# A nanobody at the strand and helix surface of PMI17_01064

A leucine in a strand of the target, the UPF0213 protein PMI17_01064, offers a binder both a greasy side chain to lean on and a backbone to hydrogen-bond with. Around it lie a strand histidine, a partly polar helix and loops that carry prolines.

The target sequence is: MEQGWQLYLLQTAAGMLYTGITTDVNRRLQQHQQGRGARSLRGKGPLTLVFHCDAGDRAAASRLEYQVKQLSRAQKLRLVAQQPPCLTTWFSRND

The starting nanobody is: QVQLVETGGGLVQPGGSLRLSCTASGFTRNSILMNWVRQAPGKGLEWLSGISEVGNSTYYADSVKGRFTISRDNAKNTLYLQMNSLQPDDTAVYFCAKSNKYSLQPSLLLSLIGYWGQGTQVTVSS

Backbone model:
Amino acid sequence: MEQGWQLYLLQTAAGMLYTGITTDVNRRLQQHQQGRGARSLRGKGPLTLVFHCDAGDRAAASRLEYQVKQLSRAQKLRLVAQQPPCLTTWFSRND
Amino acid sequence: QVQLVETGGGLVQPGGSLRLSCTASGFTRNSILMNWVRQAPGKGLEWLSGISEVGNSTYYADSVKGRFTISRDNAKNTLYLQMNSLQPDDTAVYFCAKSNKYSLQPSLLLSLIGYWGQGTQVTVSS
């Protein structure tokens, strides 16, 4: 794995969206599904990965995570529908 | 618009091998999962394998693990399925399919497919 940090969004069975960052999305998804990840995701049924992208180093990924968490649900759904390859560019267009 | 075109199907004898190809067009770079799915005569759809840019991971249904290998050539925007040790019950129409979503629950994978190819026939018979 040569990629740095990635930003990702999960959707619960009920449709709630969760934002996170990690260096290994597949391993982190497994942790969440097994109940070993975020407490807010425990018992929420099957989790679906609905978005991911490269997010750079940890500092850059943390800044993007904060920005995504500030989005409304409608804005997060638009982000998921658009599937942008790069969030830095996406946020620039939406400023 | 996304288009998927499968090739490489045909007639093979039991124990034989085939390699399926799928050429994709209209895709963005952030594909979550490319899939192979089959439908045997009179049966429902069966998810077989997936390859993801998430962690550069490959996934297989138990029914084909060890016999089938999924791979991708990003320069040619082409997905492959190498099928070895084919048996008569592998006879089916094989589809290339794209998902923008992914779940670790195999029962959900078919429901997450948004784009389908036309399929290619594979027949395994003496």

Every structure and outcome here is a computed prediction, and none has been tested by experiment. Residues are numbered sequentially along each chain, without an antibody numbering scheme.

That leucine is target Leu49, and at the start its backbone pairs with that of Tyr102 in the binder's CDR3 loop. CDR1 and CDR2 both meet target His52, and CDR2 also reaches Asn26 in the target helix. Each trial mutates the working design, the best binder so far, and is compared with it.

## The target strand and the loops around it

Is the predicted effect of R29F+T58I+Y102L+Q105D on affinity positive, negative or null?

Strongly negative, so the starting design stays. In that design, binder Tyr102 rests against target Leu29 and binder Gln105 against target Pro46, while the binder's Arg29 and Thr58 make no lasting contact. The variant cannot be placed reliably on the target. Losing an aromatic ring or putting a charge beside a proline could be costly, but the four mutations cannot be separated.

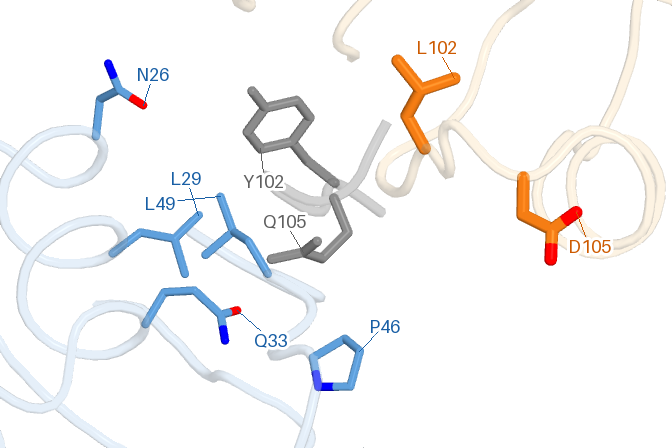
Y102L and Q105D are laid onto the earlier pose near target Leu29, Pro46 and Leu49, with old side chains gray, new ones orange and target residues blue. Each close-up shows one of several predicted models, with close polar atoms joined by dashes; the text counts only contacts that most of the models share.

If we introduce S31N+I32L+V54I+Y102F, should we expect the binder to improve?

Yes, improvement is expected, and this becomes the working design. In CDR2, Ile54 keeps valine's contact with target His52 and also reaches Val25 and Asn26 on the target helix. Binder Phe102 preserves tyrosine's contacts. In CDR1, Leu32 holds target Leu49 and His52 but lets go of Val50, and Asn31 loses serine's faint touch on His52. Binder Asn30 also gives up a hydrogen bond to the target's Pro84 backbone, and binder Lys101 leaves target Thr48. This trial alone credits no single mutation.

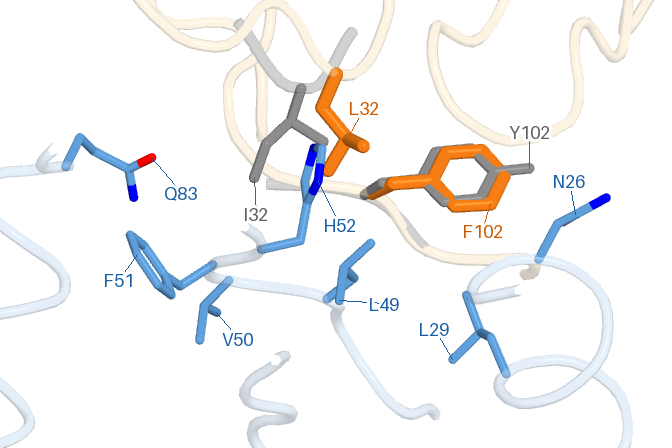
Y102F and I32L are shown with target Leu29, Leu49, Val50 and His52.

Does L32Y weaken predicted binding?

Yes, greatly, and leucine stays. Binder Leu32 sits against Leu49 and His52 on the target strand, whereas the tyrosine variant has no dependable pose. A longer, rigid side chain with a polar tip probably does not fit this spot.

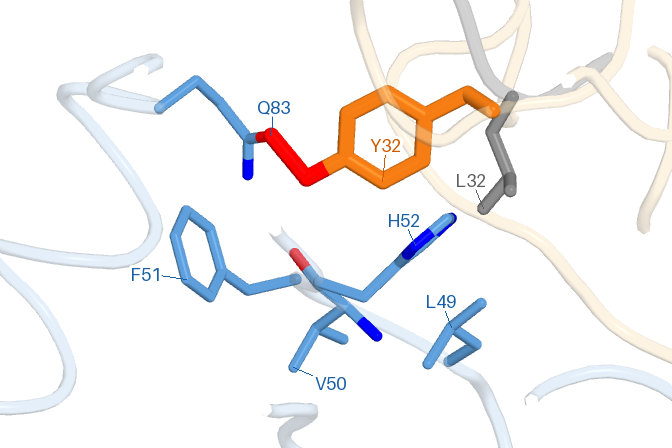
L32Y is shown beside target Leu49, Val50, Phe51 and His52.

Is L112S tolerated without loss of predicted affinity?

No, the computed loss is large, and the mutation is dropped. Leu112 in CDR3 lies against target Thr48, and with serine the binder's placement becomes uncertain. The small, polar side chain may fail to cover the threonine or to support the shape of the loop.

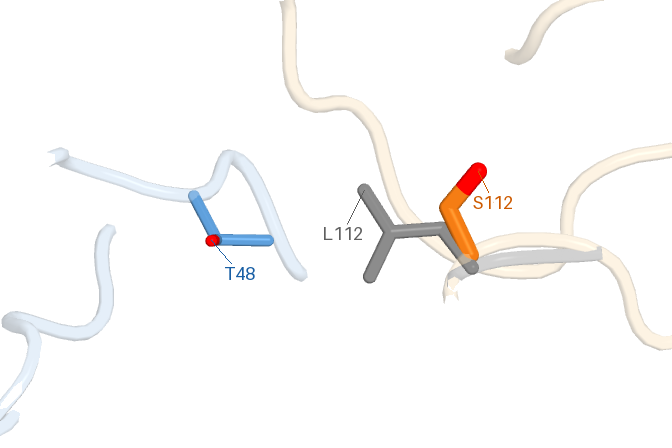
L112S is overlaid on the earlier pose next to target Thr48.

## The target helix and the neighbouring loop

Is modelled binding lower or higher after I54P+Y59N?

Much lower, so neither mutation is kept. Binder Ile54 spans target Val25, Asn26 and His52, and binder Tyr59 hydrogen-bonds to that same Asn26. No trustworthy pose emerges for the variant. Proline could distort CDR2, and asparagine could be too short to replace tyrosine, but the pair does not show which matters more.

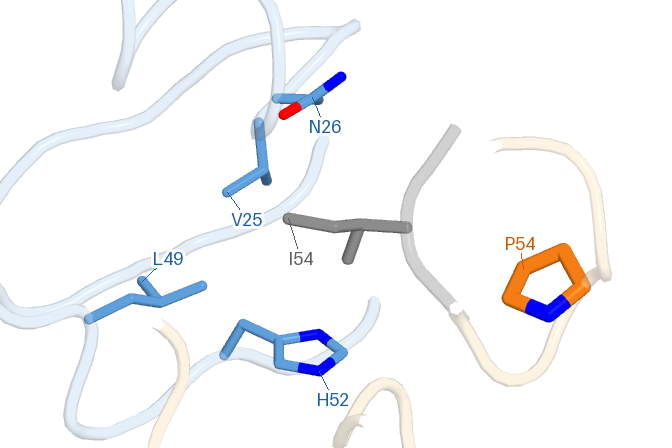
I54P is laid onto the earlier pose among target Val25, Asn26, Leu49 and His52.

Is the computed effect of K101R+L104F on affinity positive, negative or null?

Negative, and the working design stands. In CDR3, Arg101 meets target Val50 just as lysine does, and Phe104 meets the target helix at Leu29, Gln30 and Gln33 just as leucine does. With the same partners before and after, the contacts do not explain the decline.

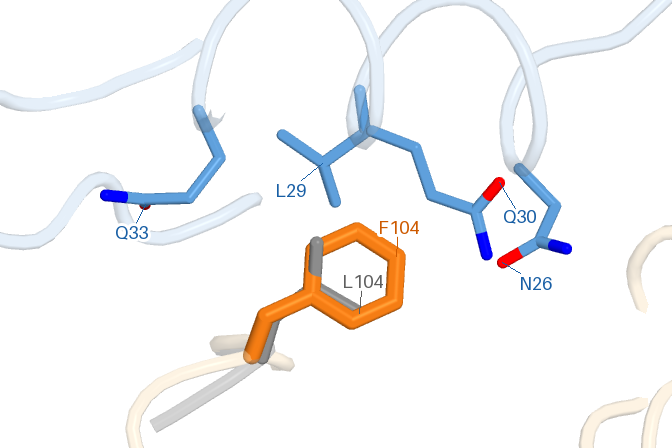
L104F is shown against target Leu29, Gln30 and Gln33.

Should we expect the binder to improve with S103R?

No, expect a steep decline, so serine remains. Binder Ser103 hydrogen-bonds to the backbone of target Leu47, in the loop leading into the strand, and the arginine variant finds no convincing position. Serine makes such bonds at close range, which may leave no room for a long, charged replacement.

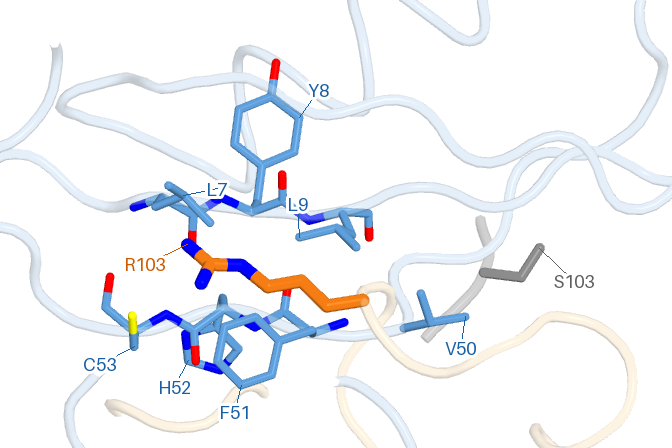
S103R is overlaid on the earlier pose, with target Leu7 to Leu9 and Val50 to Cys53 drawn.

Does G55W weaken modelled binding?

No, it is predicted to strengthen it, and tryptophan joins the working design. Gly55 in CDR2 has no stable contact, whereas Trp55 lies across target Val25, Asn26 and Leu49. Its broad ring plausibly helps by covering surface between the helix and the strand. Meanwhile, binder Ile54 withdraws from target Val25 and Asn26, and binder Asn30 regains its bond to the target's Pro84 backbone.

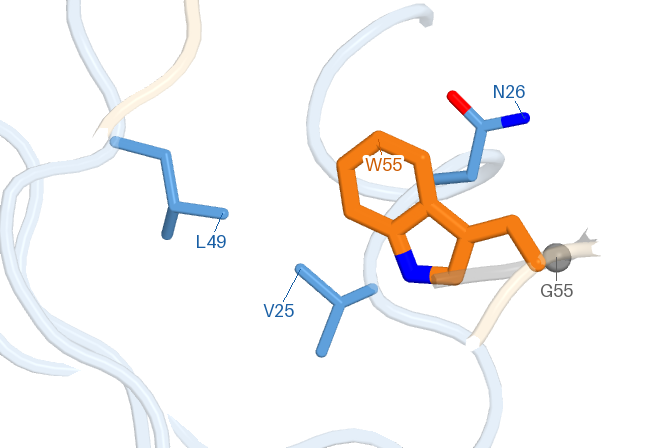
G55W is shown with target Val25, Asn26 and Leu49.

## Around target His52 and Gln83

Is N31S+I54V tolerated without loss of computed affinity?

Yes, and predicted affinity even improves, so both returns to the starting residues are carried forward. Binder position 31 only grazes target His52 either way, but binder Val54 settles against the histidine, which Ile54 now merely brushes. The smaller side chain may suit CDR2 better once tryptophan occupies the next position, though the two mutations are not tested apart.

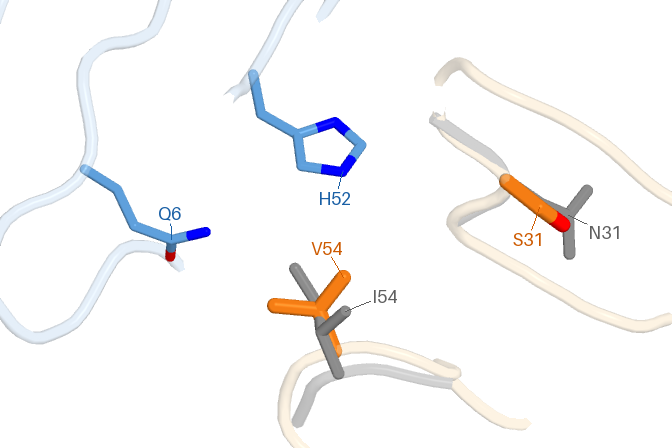
I54V and N31S are shown near target Gln6 and His52.

Is predicted binding lower or higher after N30R+Q105F?

Far lower, and both mutations are discarded. Binder Asn30 now hydrogen-bonds to the side chain of target Gln83 and to the target backbone at Gln83 and Pro84. Arg30 keeps none of this, and the binder's Arg29 and Asn100 also lose touch with that glutamine. Binder Phe105 still meets target Pro46, as glutamine does. Release of the target's Gln83 loop may contribute, but the phenylalanine cannot be cleared.

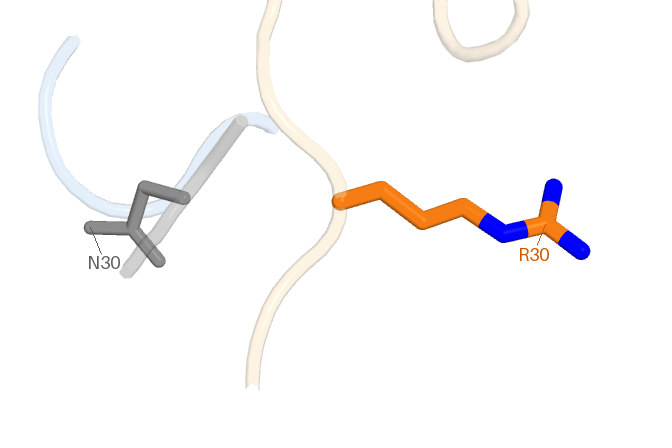
N30R is shown with the old binder laid onto the new pose and no target residue close enough to draw.

Is the expected effect of N30I on affinity positive, negative or null?

About null, and the working design keeps asparagine. Binder Ile30 makes no lasting contact, so the asparagine's hydrogen bonds vanish, and binder Asn100 leaves target Gln83. However, binder Arg29 gains hydrogen bonds to the target backbone at His52 and Gln83, which may compensate.

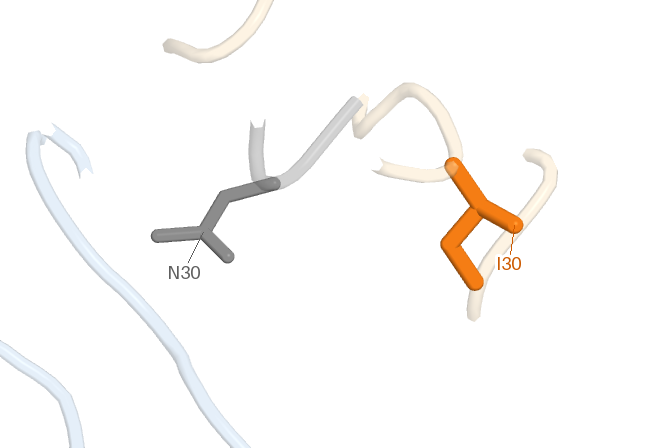
N30I is shown with the old binder overlaid on the new pose and no target residue within drawing range.

## Where CDR2 and CDR3 meet the helix and strand

If we introduce W55L+K101Y, should we expect a better binder?

No, expect a decline, and neither is adopted. Binder Leu55 still touches target Val25 and Asn26 but lacks tryptophan's reach to Leu49. Binder Tyr101 keeps lysine's contact with target Val50 and adds Val80. In CDR1, Arg29 leaves target Gln83, and Asn30 loses its bonds to that side chain and to the target's Pro84 backbone. These losses appear to outweigh the new contact, and either mutation could be responsible.

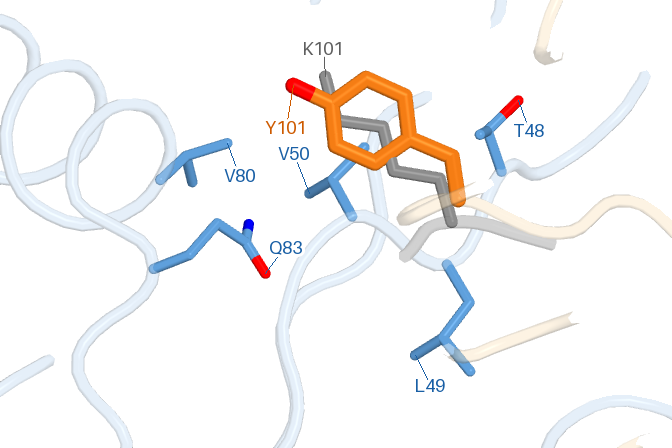
K101Y is shown near target Val50, Val80 and Gln83.

Does R29T+F102I weaken computed binding?

Yes, severely, so the working design is unchanged. Binder Arg29 leans on target Gln83, while binder Phe102 covers target Leu29 and pairs with the target's Leu49 backbone. The variant has no reliable pose. Isoleucine branches close to the backbone and may be a poor substitute for a flat ring, though losing the arginine could also matter.

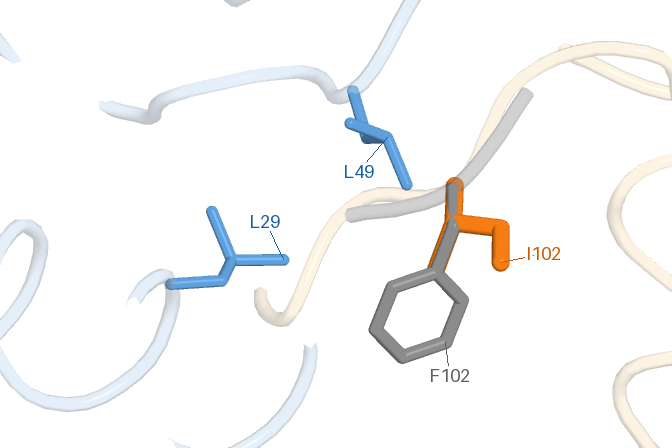
F102I is shown with target Leu29 and Leu49.

Is Y59N on its own tolerated without loss of modelled affinity?

No, the predicted loss is large, and tyrosine stays. Binder Tyr59 hydrogen-bonds to target Asn26, whereas Asn59 makes no steady contact. Binder Ser57 also loses its bond to that target asparagine, and binder Asn30 loses those to the target's Gln83 side chain and Pro84 backbone. A polar group seems insufficient here without the length to deliver it.

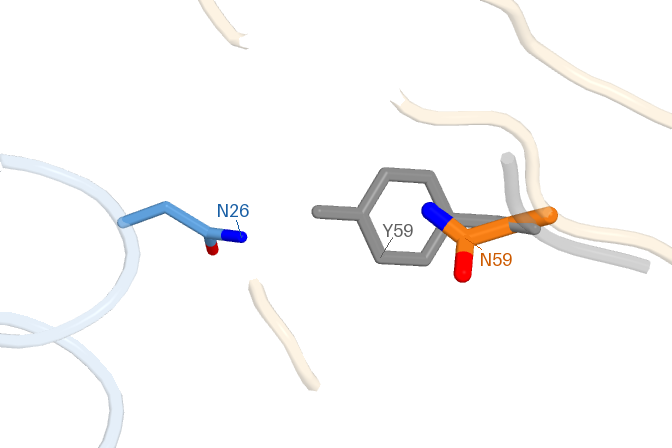
Y59N is shown beside target Asn26.

Is binding expected to be lower or higher after N30Y+Y59L?

Much lower, and the pair is set aside. Binder Tyr30 only skims target His52 and Asp54, in place of asparagine's bonds to the target's Gln83 loop. Binder Leu59 cannot replace tyrosine's bond to target Asn26, and the bond from binder Ser57 goes too. Binder Arg29 gains bonds to the target backbone at His52 and Pro84, evidently without making up the difference. The resemblance to Y59N suggests that losing Tyr59 contributes.

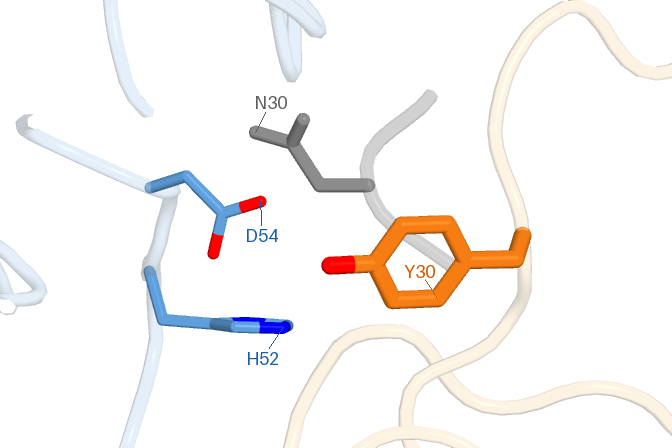
N30Y is shown near target His52 and Asp54, with the old binder laid onto the new pose.

## The target's Gln83 loop and Leu49 backbone

Is the modelled effect of N30W+N100K on affinity positive, negative or null?

Sharply negative, so both asparagines remain. The binder's Asn30 and Asn100 converge on target Gln83 from CDR1 and CDR3, and the variant cannot be positioned with confidence. A bulky ring or an added positive charge may disrupt this junction, but their effects are not separated.

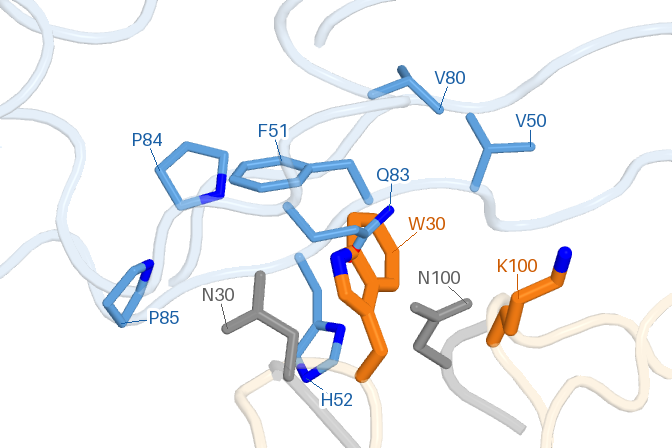
N30W and N100K are laid onto the earlier pose near target His52, Val80, Gln83 and Pro84.

Should we expect F102Y to improve the binder?

No, expect a decline, and phenylalanine is retained. Either ring rests on target Leu29, with the backbone bond to target Leu49 intact, but the tyrosine variant loses the bond from binder Ser57 to target Asn26. The extra hydroxyl may be awkward to bury or may disturb nearby polar groups, although the ring's own contacts do not settle this.

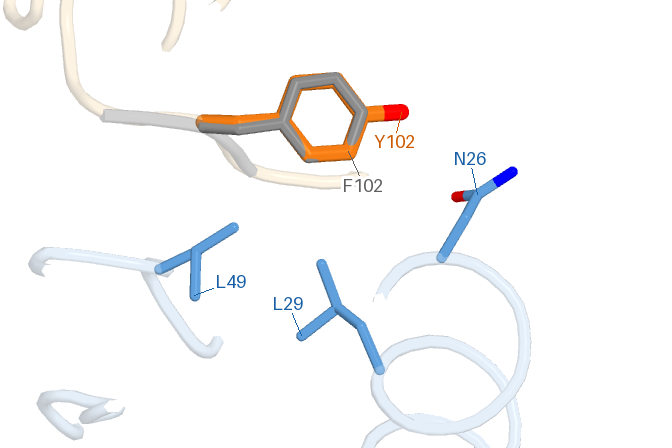
F102Y is shown with target Asn26, Leu29 and Leu49.

## The interface as a whole

The best design overall differs from the start by I32L+G55W+Y102F. It is predicted to bind far better than the starting nanobody, and its interface is modelled with confidence.

Its sequence is: QVQLVETGGGLVQPGGSLRLSCTASGFTRNSLLMNWVRQAPGKGLEWLSGISEVWNSTYYADSVKGRFTISRDNAKNTLYLQMNSLQPDDTAVYFCAKSNKFSLQPSLLLSLIGYWGQGTQVTVSS

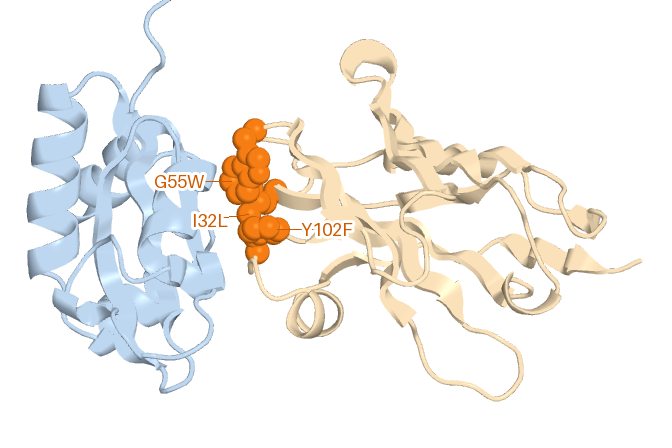
The whole final complex is shown with the target pale blue, the binder pale orange and the side chains that differ from the start as orange spheres.

The predictions favor a binder that covers the target's helix and strand with aromatic rings. Single mutations support Trp55 across target Val25, Asn26 and Leu49, Phe102 in preference to tyrosine against target Leu29, and Tyr59 as a hydrogen-bond partner for target Asn26. They also support leucines at binder positions 32 and 112 along the strand, and a small polar Ser103 beside the target's Leu47 backbone. The case for the binder's Val54, Lys101 and Leu104 rests only on combined mutations.

The same predictions argue against tyrosine at binder position 32, arginine at 103 and short polar side chains at 59 or 112. Aliphatic residues at 102 and large ones at 30 also fare badly, though always alongside other mutations. Binder position 30 accepts either asparagine or isoleucine, so what seems favored there is that CDR1 keeps some hold on the target's Gln83 loop, whichever residue supplies it.